# A minibinder at the strand and helix site of a Eubacteriales acyl-CoA thioesterase

A histidine marks this site on an acyl-CoA thioesterase from Eubacteriales, projecting from a helix beside a β-strand. The binder is a 74-residue miniprotein. All structures and binding effects described here, however believable, are computed predictions and not measurements.

Target sequence: MYTFERTAKYYETDQMGIVHHSNYIRWFEEARIDLMDQLGLPYRKMEESGVLIPVLGVSCTYKHPIRFDETIVLELEIQNYTGVRFEVVYTGRHKETGLLSCTGVSQHCFTTPELKPVRLKQHFPAWHEAFLRASAEKA

Starting binder: GDDDDAVSVEVSEDGDTIAVRVSLSEDARSMSREDLRARARRKFREAVKGIKNPEQASYAFSAAQDLLRALLRS

The two are predicted to dock like this:
Amino acid sequence: MYTFERTAKYYETDQMGIVHHSNYIRWFEEARIDLMDQLGLPYRKMEESGVLIPVLGVSCTYKHPIRFDETIVLELEIQNYTGVRFEVVYTGRHKETGLLSCTGVSQHCFTTPELKPVRLKQHFPAWHEAFLRASAEKA
Amino acid sequence: GDDDDAVSVEVSEDGDTIAVRVSLSEDARSMSREDLRARARRKFREAVKGIKNPEQASYAFSAAQDLLRALLRS
């Protein structure tokens, strides 16, 4: 459903021009933040309201590397939204060749700054509905 | 077993493909980052022991460290 493009910068590559694996997780984060902006749920607004979204777990499968100045297309899907948790599934492909570069999953929850659980529906019903819609739109 | 496992690490390889998963338990949130890193390093070593190719094992270990760093920034 949602896509994010990222062209690899020189500082993200090793001396052979291959993107260092640490950058894929950073790209996941960039794409996730951009997705949340698109949904009308910018992280800054959520934090100002007292809601943090920590990462509970993350996986990455590393396949065909991206090289300097190549573009990865990341497809993101929000899945399994429960009102207190959700997952994001990532699929990254080289833009020009279509080769699968990486896949991943991250798990998230909502908390107070004191790391106590937050159920969005109770105090943030519009956000709750946005996550419900986003999770339901996958096919 | 250890009932207080705060860090879960899974690593697999299949040909040229490396897959890594790192997650933290709810109890891990009350631990210091230094203690979590120490526990995670032991788990990373255990997770890569089955990888015969040393370059792939080193890659997987480094990737697991990167995933932990991402988890700890949140």

Initially, the binder's second strand pairs with the target's, with backbone hydrogen bonds from binder Ile18, Val20, Val22 and Leu24 to target Tyr62, Cys60, Val58 and Leu56, respectively. The binder's third helix covers that strand and target His21 and Ile25. Each mutant is compared with the parent, the best design so far; mutations always refer to the binder.

## p.Val20Thr, p.Ser23His, p.Leu24Phe and p.Ala70Ser

Carrying these mutations, the binder is predicted to be far weaker than the parent. No reliable pose emerges. Binder Val20 and Leu24 normally pair with the target strand, while Ser23 and Ala70 only graze the target. Altered side chains might unsettle that pairing, but no single cause is isolated.

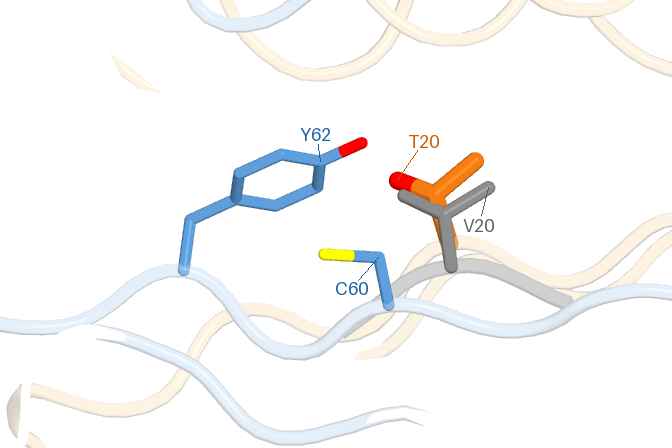
p.Val20Thr, overlaid on the parent's pose, near target Cys60 and Tyr62, with the old side chain gray, the new one orange and target residues blue. Only one of the repeated predictions is pictured each time, with dashes for its possible hydrogen bonds; the text counts only contacts that most of the models share.

## p.Ile18Leu, p.Arg21His, p.Ala63Val and p.Asp66Asn

Should these mutations be adopted, the target is predicted to be held more weakly. Both strand positions keep their contacts. On the binder's helix, positions 63 and 66 still touch target His21 but no longer hydrogen-bond to it, and binder Tyr59 leaves target Tyr62. Bulkier valine and the lost charge may both contribute.

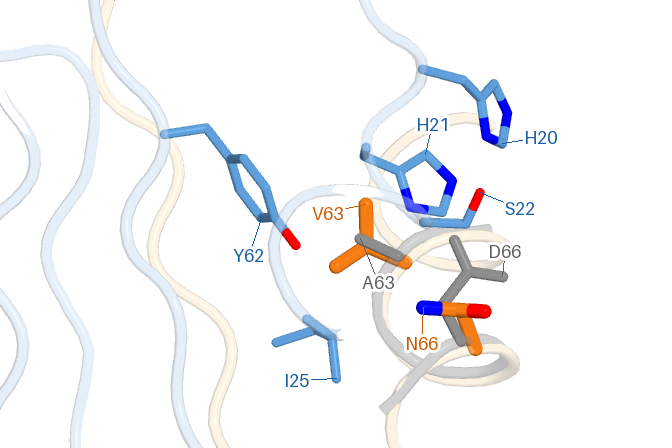
p.Asp66Asn and p.Ala63Val with target His20, His21, Ser22, Ile25 and Tyr62.

## p.Ser74Gln

For the p.Ser74Gln mutant, we would expect binding on par with the parent's. The binder's terminal serine touches target Pro54 and hydrogen-bonds to the backbone of target Val55; glutamine simply rests against Val55. That bond appears dispensable, and the parent stands.

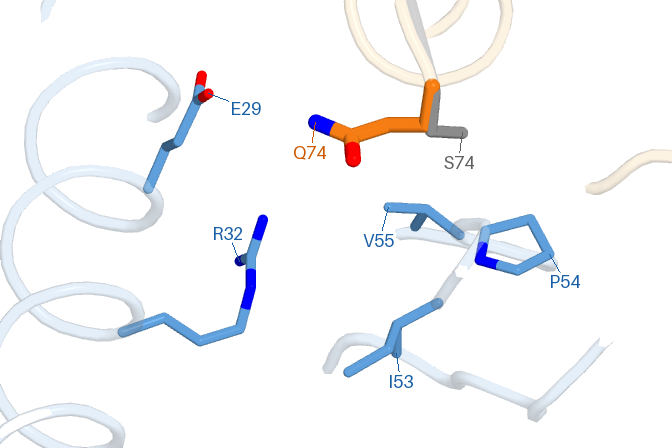
p.Ser74Gln with target Glu29, Arg32, Ile53, Pro54 and Val55.

## p.Arg29Leu, p.Tyr59Lys, p.Ser62Val and p.Leu71Gly

Relative to the parent, this mutant is predicted to bind worse. The pose shifts, and binder Leu29, in the first helix, gains packing against target Pro54 and Leu56. However, binder Lys59 trades target His21 and Tyr62 for His20, and binder Val62 cannot make serine's hydrogen bond to target His21. Glycine also removes the side chain covering target Val55, Gly57 and Val58, plausibly loosening the third helix.

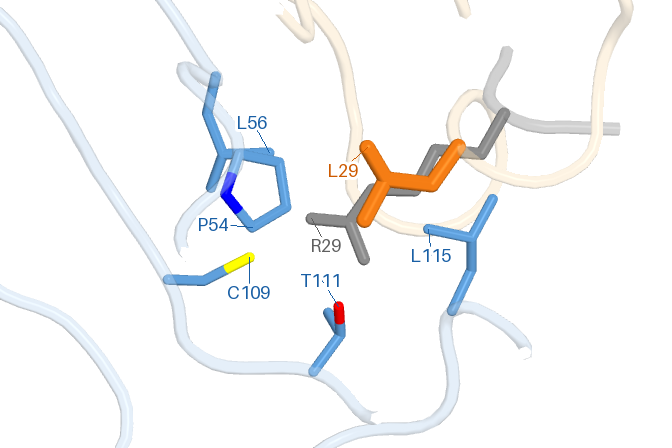
p.Arg29Leu with target Pro54, Leu56, Cys109, Thr111 and Leu115.

## p.Ala19Gly, p.Arg29Gln, p.Leu67Tyr and p.Arg73Gln

With these mutations, the binder is expected to be much weaker than the parent. Its placement becomes uncertain. Tyrosine may crowd the space binder Leu67 fills against target Ile25, Val58 and Ser59. Glycine could also destabilize the binder's strand, and glutamine cannot keep binder Arg73's salt bridge to target Glu29.

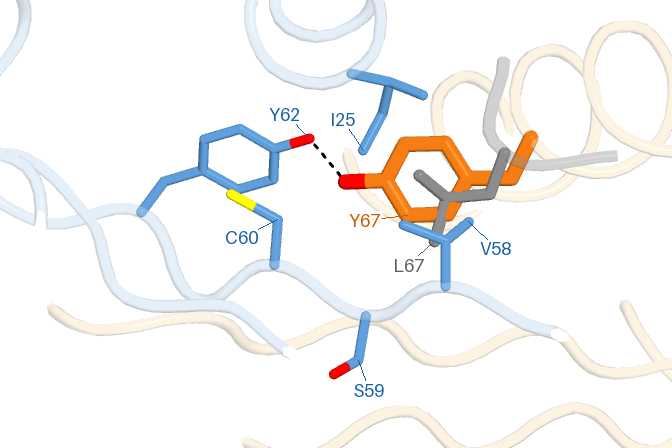
p.Leu67Tyr with target Ile25, Val58, Ser59, Cys60 and Tyr62.

## p.Thr17Glu

Should p.Thr17Glu be adopted, the predicted hold on the target is about equally tight. Glutamate keeps threonine's contact with target Lys63 and adds a salt bridge, while binder Ala63 loses packing on target His21. Water may compete with an ion pair at the strand's end. The mutation is not kept.

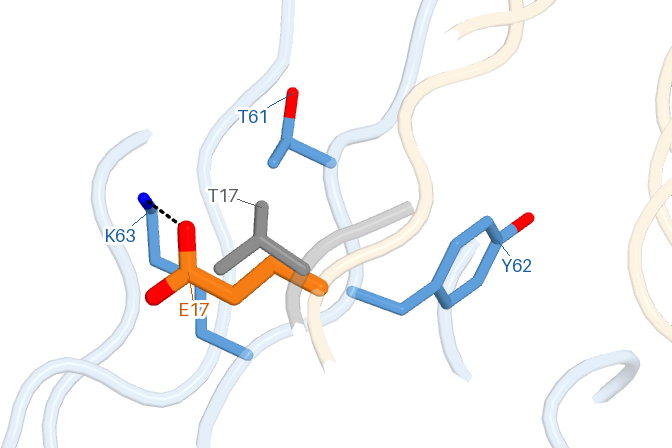
p.Thr17Glu with target Thr61, Tyr62 and Lys63.

## p.Arg21Ile, p.Ser23Ala, p.Leu67Met and p.Leu71Gln

For this mutant, we would expect far weaker binding than the parent's. No dependable complex is modelled. Binder Arg21 normally lies against target Ser59, and binder Leu67 and Leu71 flank target Val58. Polar glutamine seems ill suited to that nonpolar surface, although its effect is not separated from the others.

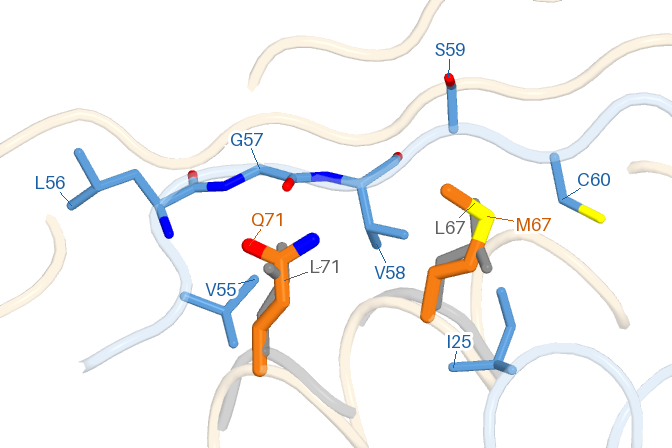
p.Leu67Met and p.Leu71Gln, overlaid on the parent's pose, with target Ile25 and Val55 through Cys60.

## p.Ala19Phe, p.Val20Leu, p.Ser62Asn and p.Leu71Phe

Compared with the parent, this combination is predicted to bind less well. Binder Phe19 contacts target Ser59 instead of Thr61, binder Leu20 adds target Tyr62, and binder Phe71 trades target Val58 for Leu56. Meanwhile, binder residues 62 and 63 lose their hydrogen bonds to target His21, and binder Tyr59 and Ala63 leave target Tyr62. The added bulk may lift the helix away.

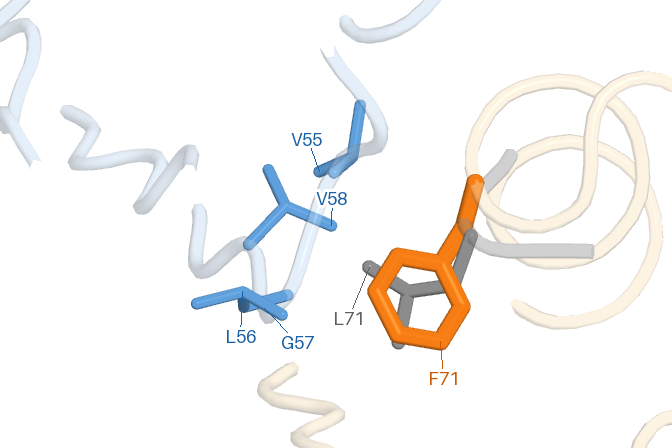
p.Leu71Phe with target Val55, Leu56, Gly57 and Val58.

## p.Tyr59Gln

Carrying p.Tyr59Gln, the binder is computed to be far weaker than the parent. The tyrosine packs against target His21 and Tyr62, whereas glutamine only brushes His21. A flexible polar amide may be a poor partner for these rings, though this does not show that an aromatic residue is required.

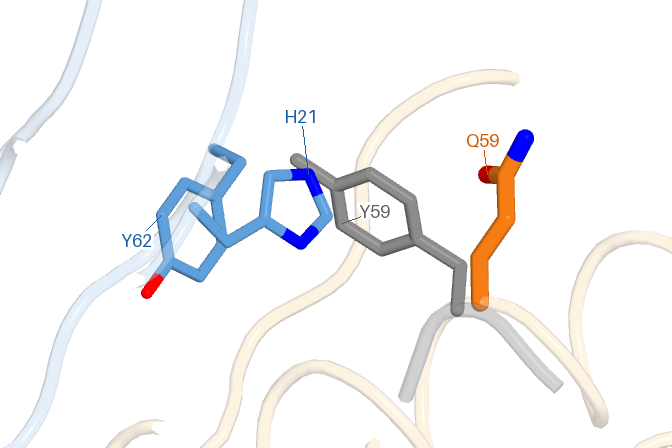
p.Tyr59Gln with target His21 and Tyr62.

## p.Ala70Val

Should p.Ala70Val be adopted, the target is expected to be held more tightly. Alanine, on the binder's third helix, hardly reaches target Ile25; valine packs against both Ile25 and Val55. Filling this nonpolar gap apparently outweighs binder Ala63's lost hydrogen bond and packing with target His21. This mutant becomes the parent.

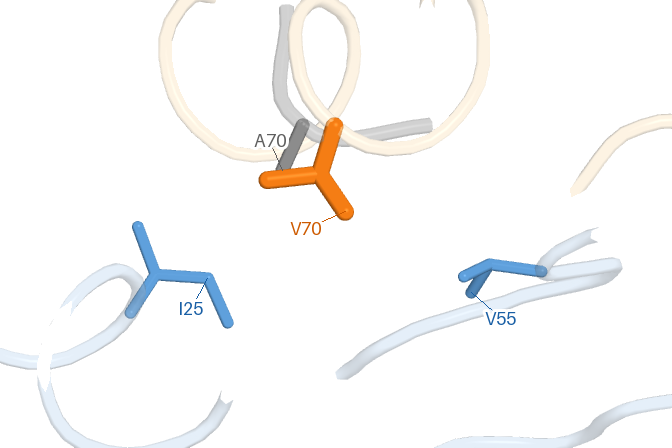
p.Ala70Val with target Ile25 and Val55.

## p.Val20Asn

For the p.Val20Asn mutant, we would expect binding far below the parent's. The backbone bond to target Cys60 survives and binder Ala63 regains target His21, but binder Thr17 leaves target Lys63 and binder Leu67 leaves target Ser59. These shifts hardly explain so large a drop. Polar asparagine may lack valine's compact nonpolar fit and its preference for strands.

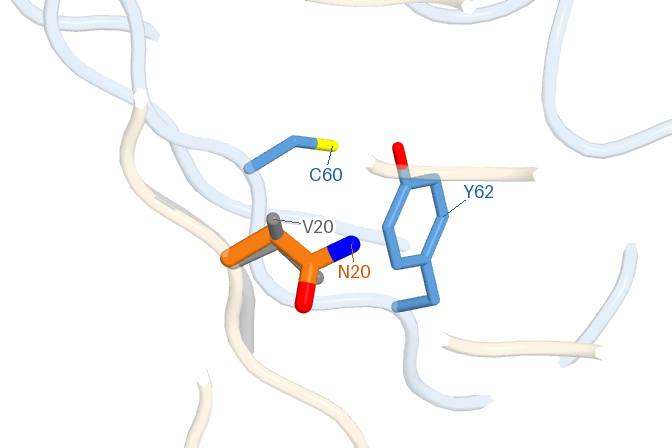
p.Val20Asn with target Cys60 and Tyr62.

## p.Thr17Glu with Val70 present

Relative to the current parent, p.Thr17Glu is predicted to bind about the same. The salt bridge to target Lys63 forms again without evident benefit, so threonine stays.

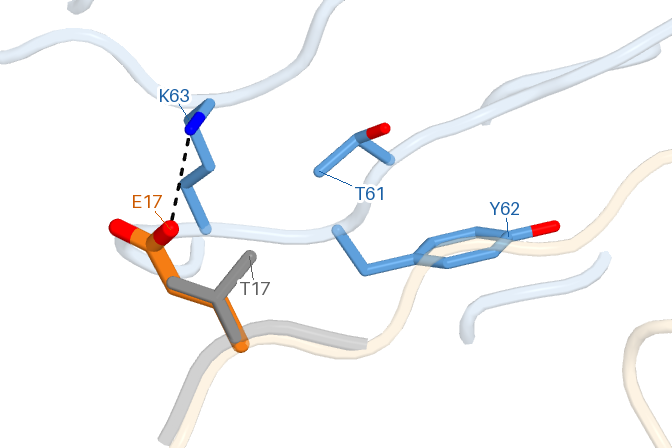
p.Thr17Glu with target Thr61, Tyr62 and Lys63.

## p.Ala19Phe, p.Arg21Ser, p.Val22Ile and p.Leu71Ala

Bearing these mutations, the binder is predicted to be much weaker than the parent. It finds no convincing pose. The strand mutations alter residues facing target Thr61, Ser59 and Val58, while alanine is probably too short to replace binder Leu71 over target Val55. Their separate contributions are unknown.

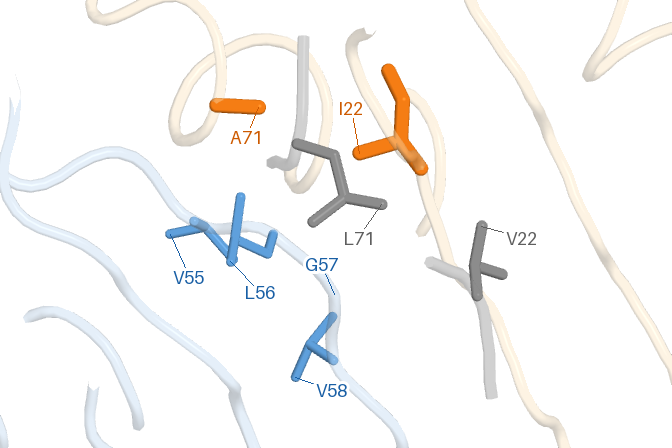
p.Leu71Ala and p.Val22Ile with target Val55, Leu56, Gly57 and Val58.

## p.Ile18Leu, p.Ser23Ala, p.Tyr59Ala and p.Leu67Met

Should this set be adopted, the predicted hold on the target is tighter. Binder Leu18 adds packing on target Tyr62, and flexible Met67 extends leucine's contacts to target Cys60. Binder Ala59 touches only target His21, and binder Ala23 remains peripheral. Binder Ala63 regains target His21, and binder Asp66 reaches target Ile25 and Arg26.

In exchange, binder Ser62 loses its bond to target His21, binder Val70 leaves target Ile25, and binder Leu71 leaves target Val58. The helix may be reseating, but no single mutation can be credited. Evidently tyrosine at binder position 59 is dispensable in this setting. The whole set passes into the new parent.

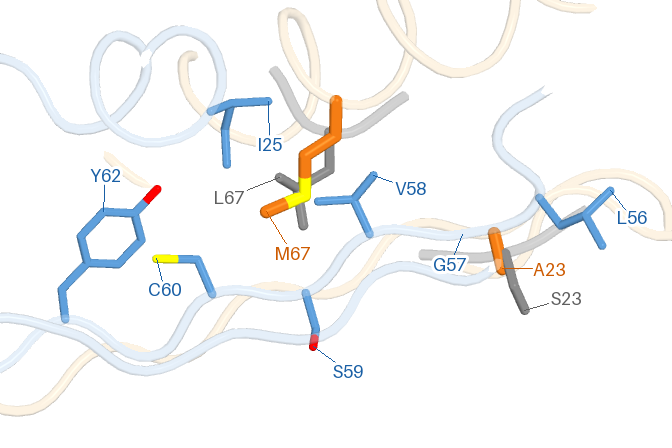
p.Leu67Met and p.Ser23Ala with target Ile25, Leu56 through Cys60, and Tyr62.

## p.Ala63Leu

For the p.Ala63Leu mutant, we would expect weaker binding than the parent's. Leucine touches target His21 and Tyr62 as alanine does, and binder Asp66 gains a hydrogen bond to target Ser22. Yet binder Leu18, Ala59 and Asp66 lose packing on target Tyr62, His21 and Ile25, respectively, suggesting that the larger side chain wedges the surfaces apart.

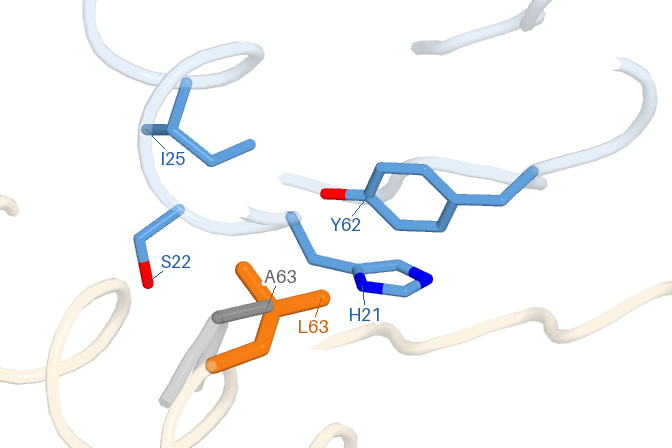
p.Ala63Leu with target His21, Ser22, Ile25 and Tyr62.

## p.Val20Ile, p.Ala63Ile, p.Met67Ala and p.Arg73Ala

Relative to the parent, this mutant is expected to bind far worse. No pose is trustworthy. Isoleucine may crowd target His21 and Tyr62 from binder position 63, while shortening binder Met67 would uncover target Ile25 and Val58. Neither effect is isolated from the other mutations.

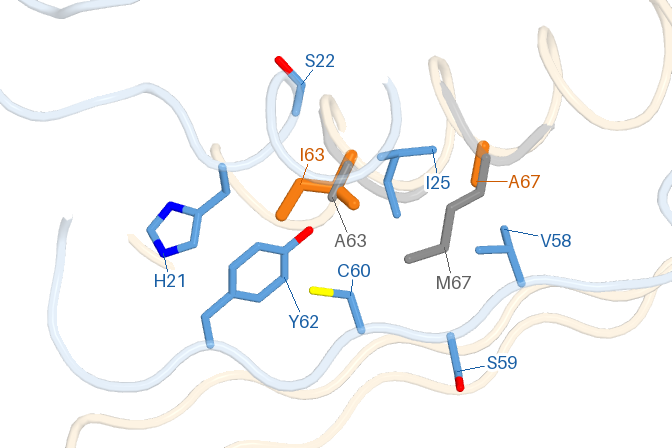
p.Ala63Ile and p.Met67Ala with target His21, Ser22, Ile25, Val58, Ser59, Cys60 and Tyr62.

## The resulting design

The best design combines p.Ile18Leu, p.Ser23Ala, p.Tyr59Ala, p.Leu67Met and p.Ala70Val. It has a confidently modelled interface and is predicted to bind far better than the starting binder.

Final binder: GDDDDAVSVEVSEDGDTLAVRVALSEDARSMSREDLRARARRKFREAVKGIKNPEQASAAFSAAQDMLRVLLRS

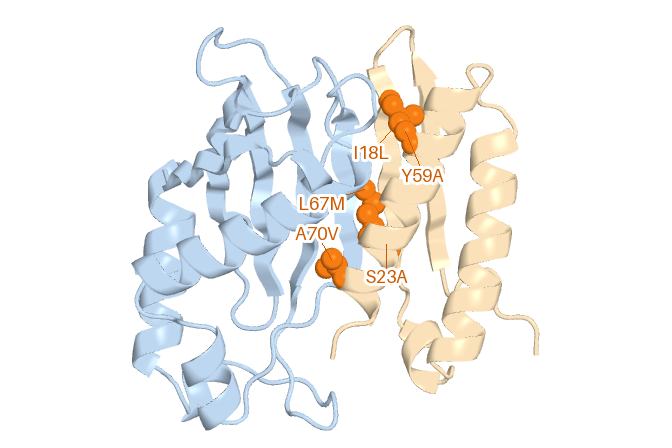
The final complex, with the target pale blue, the binder pale orange and side chains that differ from the start as orange spheres.

## What the target asks of a binder

The predictions favor strand pairing from binder positions 18, 20, 22 and 24 along target Tyr62 to Leu56, with valine at 20. On the binder's helix, they favor small alanine at 63 against target His21 and Tyr62, methionine or leucine at 67 over target Ile25 and Val58, and valine at 70 and leucine at 71 against target Val55. Alanine or tyrosine can serve at binder position 59.

In the final model, binder Asp66 and Arg69 form salt bridges with target Arg26 and Glu29, respectively, although Arg69 also lies near the like charge of Arg26. An extra bridge to target Lys63 brings no clear gain. The predictions disfavor asparagine at binder position 20, glutamine at 59 and bulk at 63 and, less certainly because those mutations come only in groups, truncation at 67 or 71.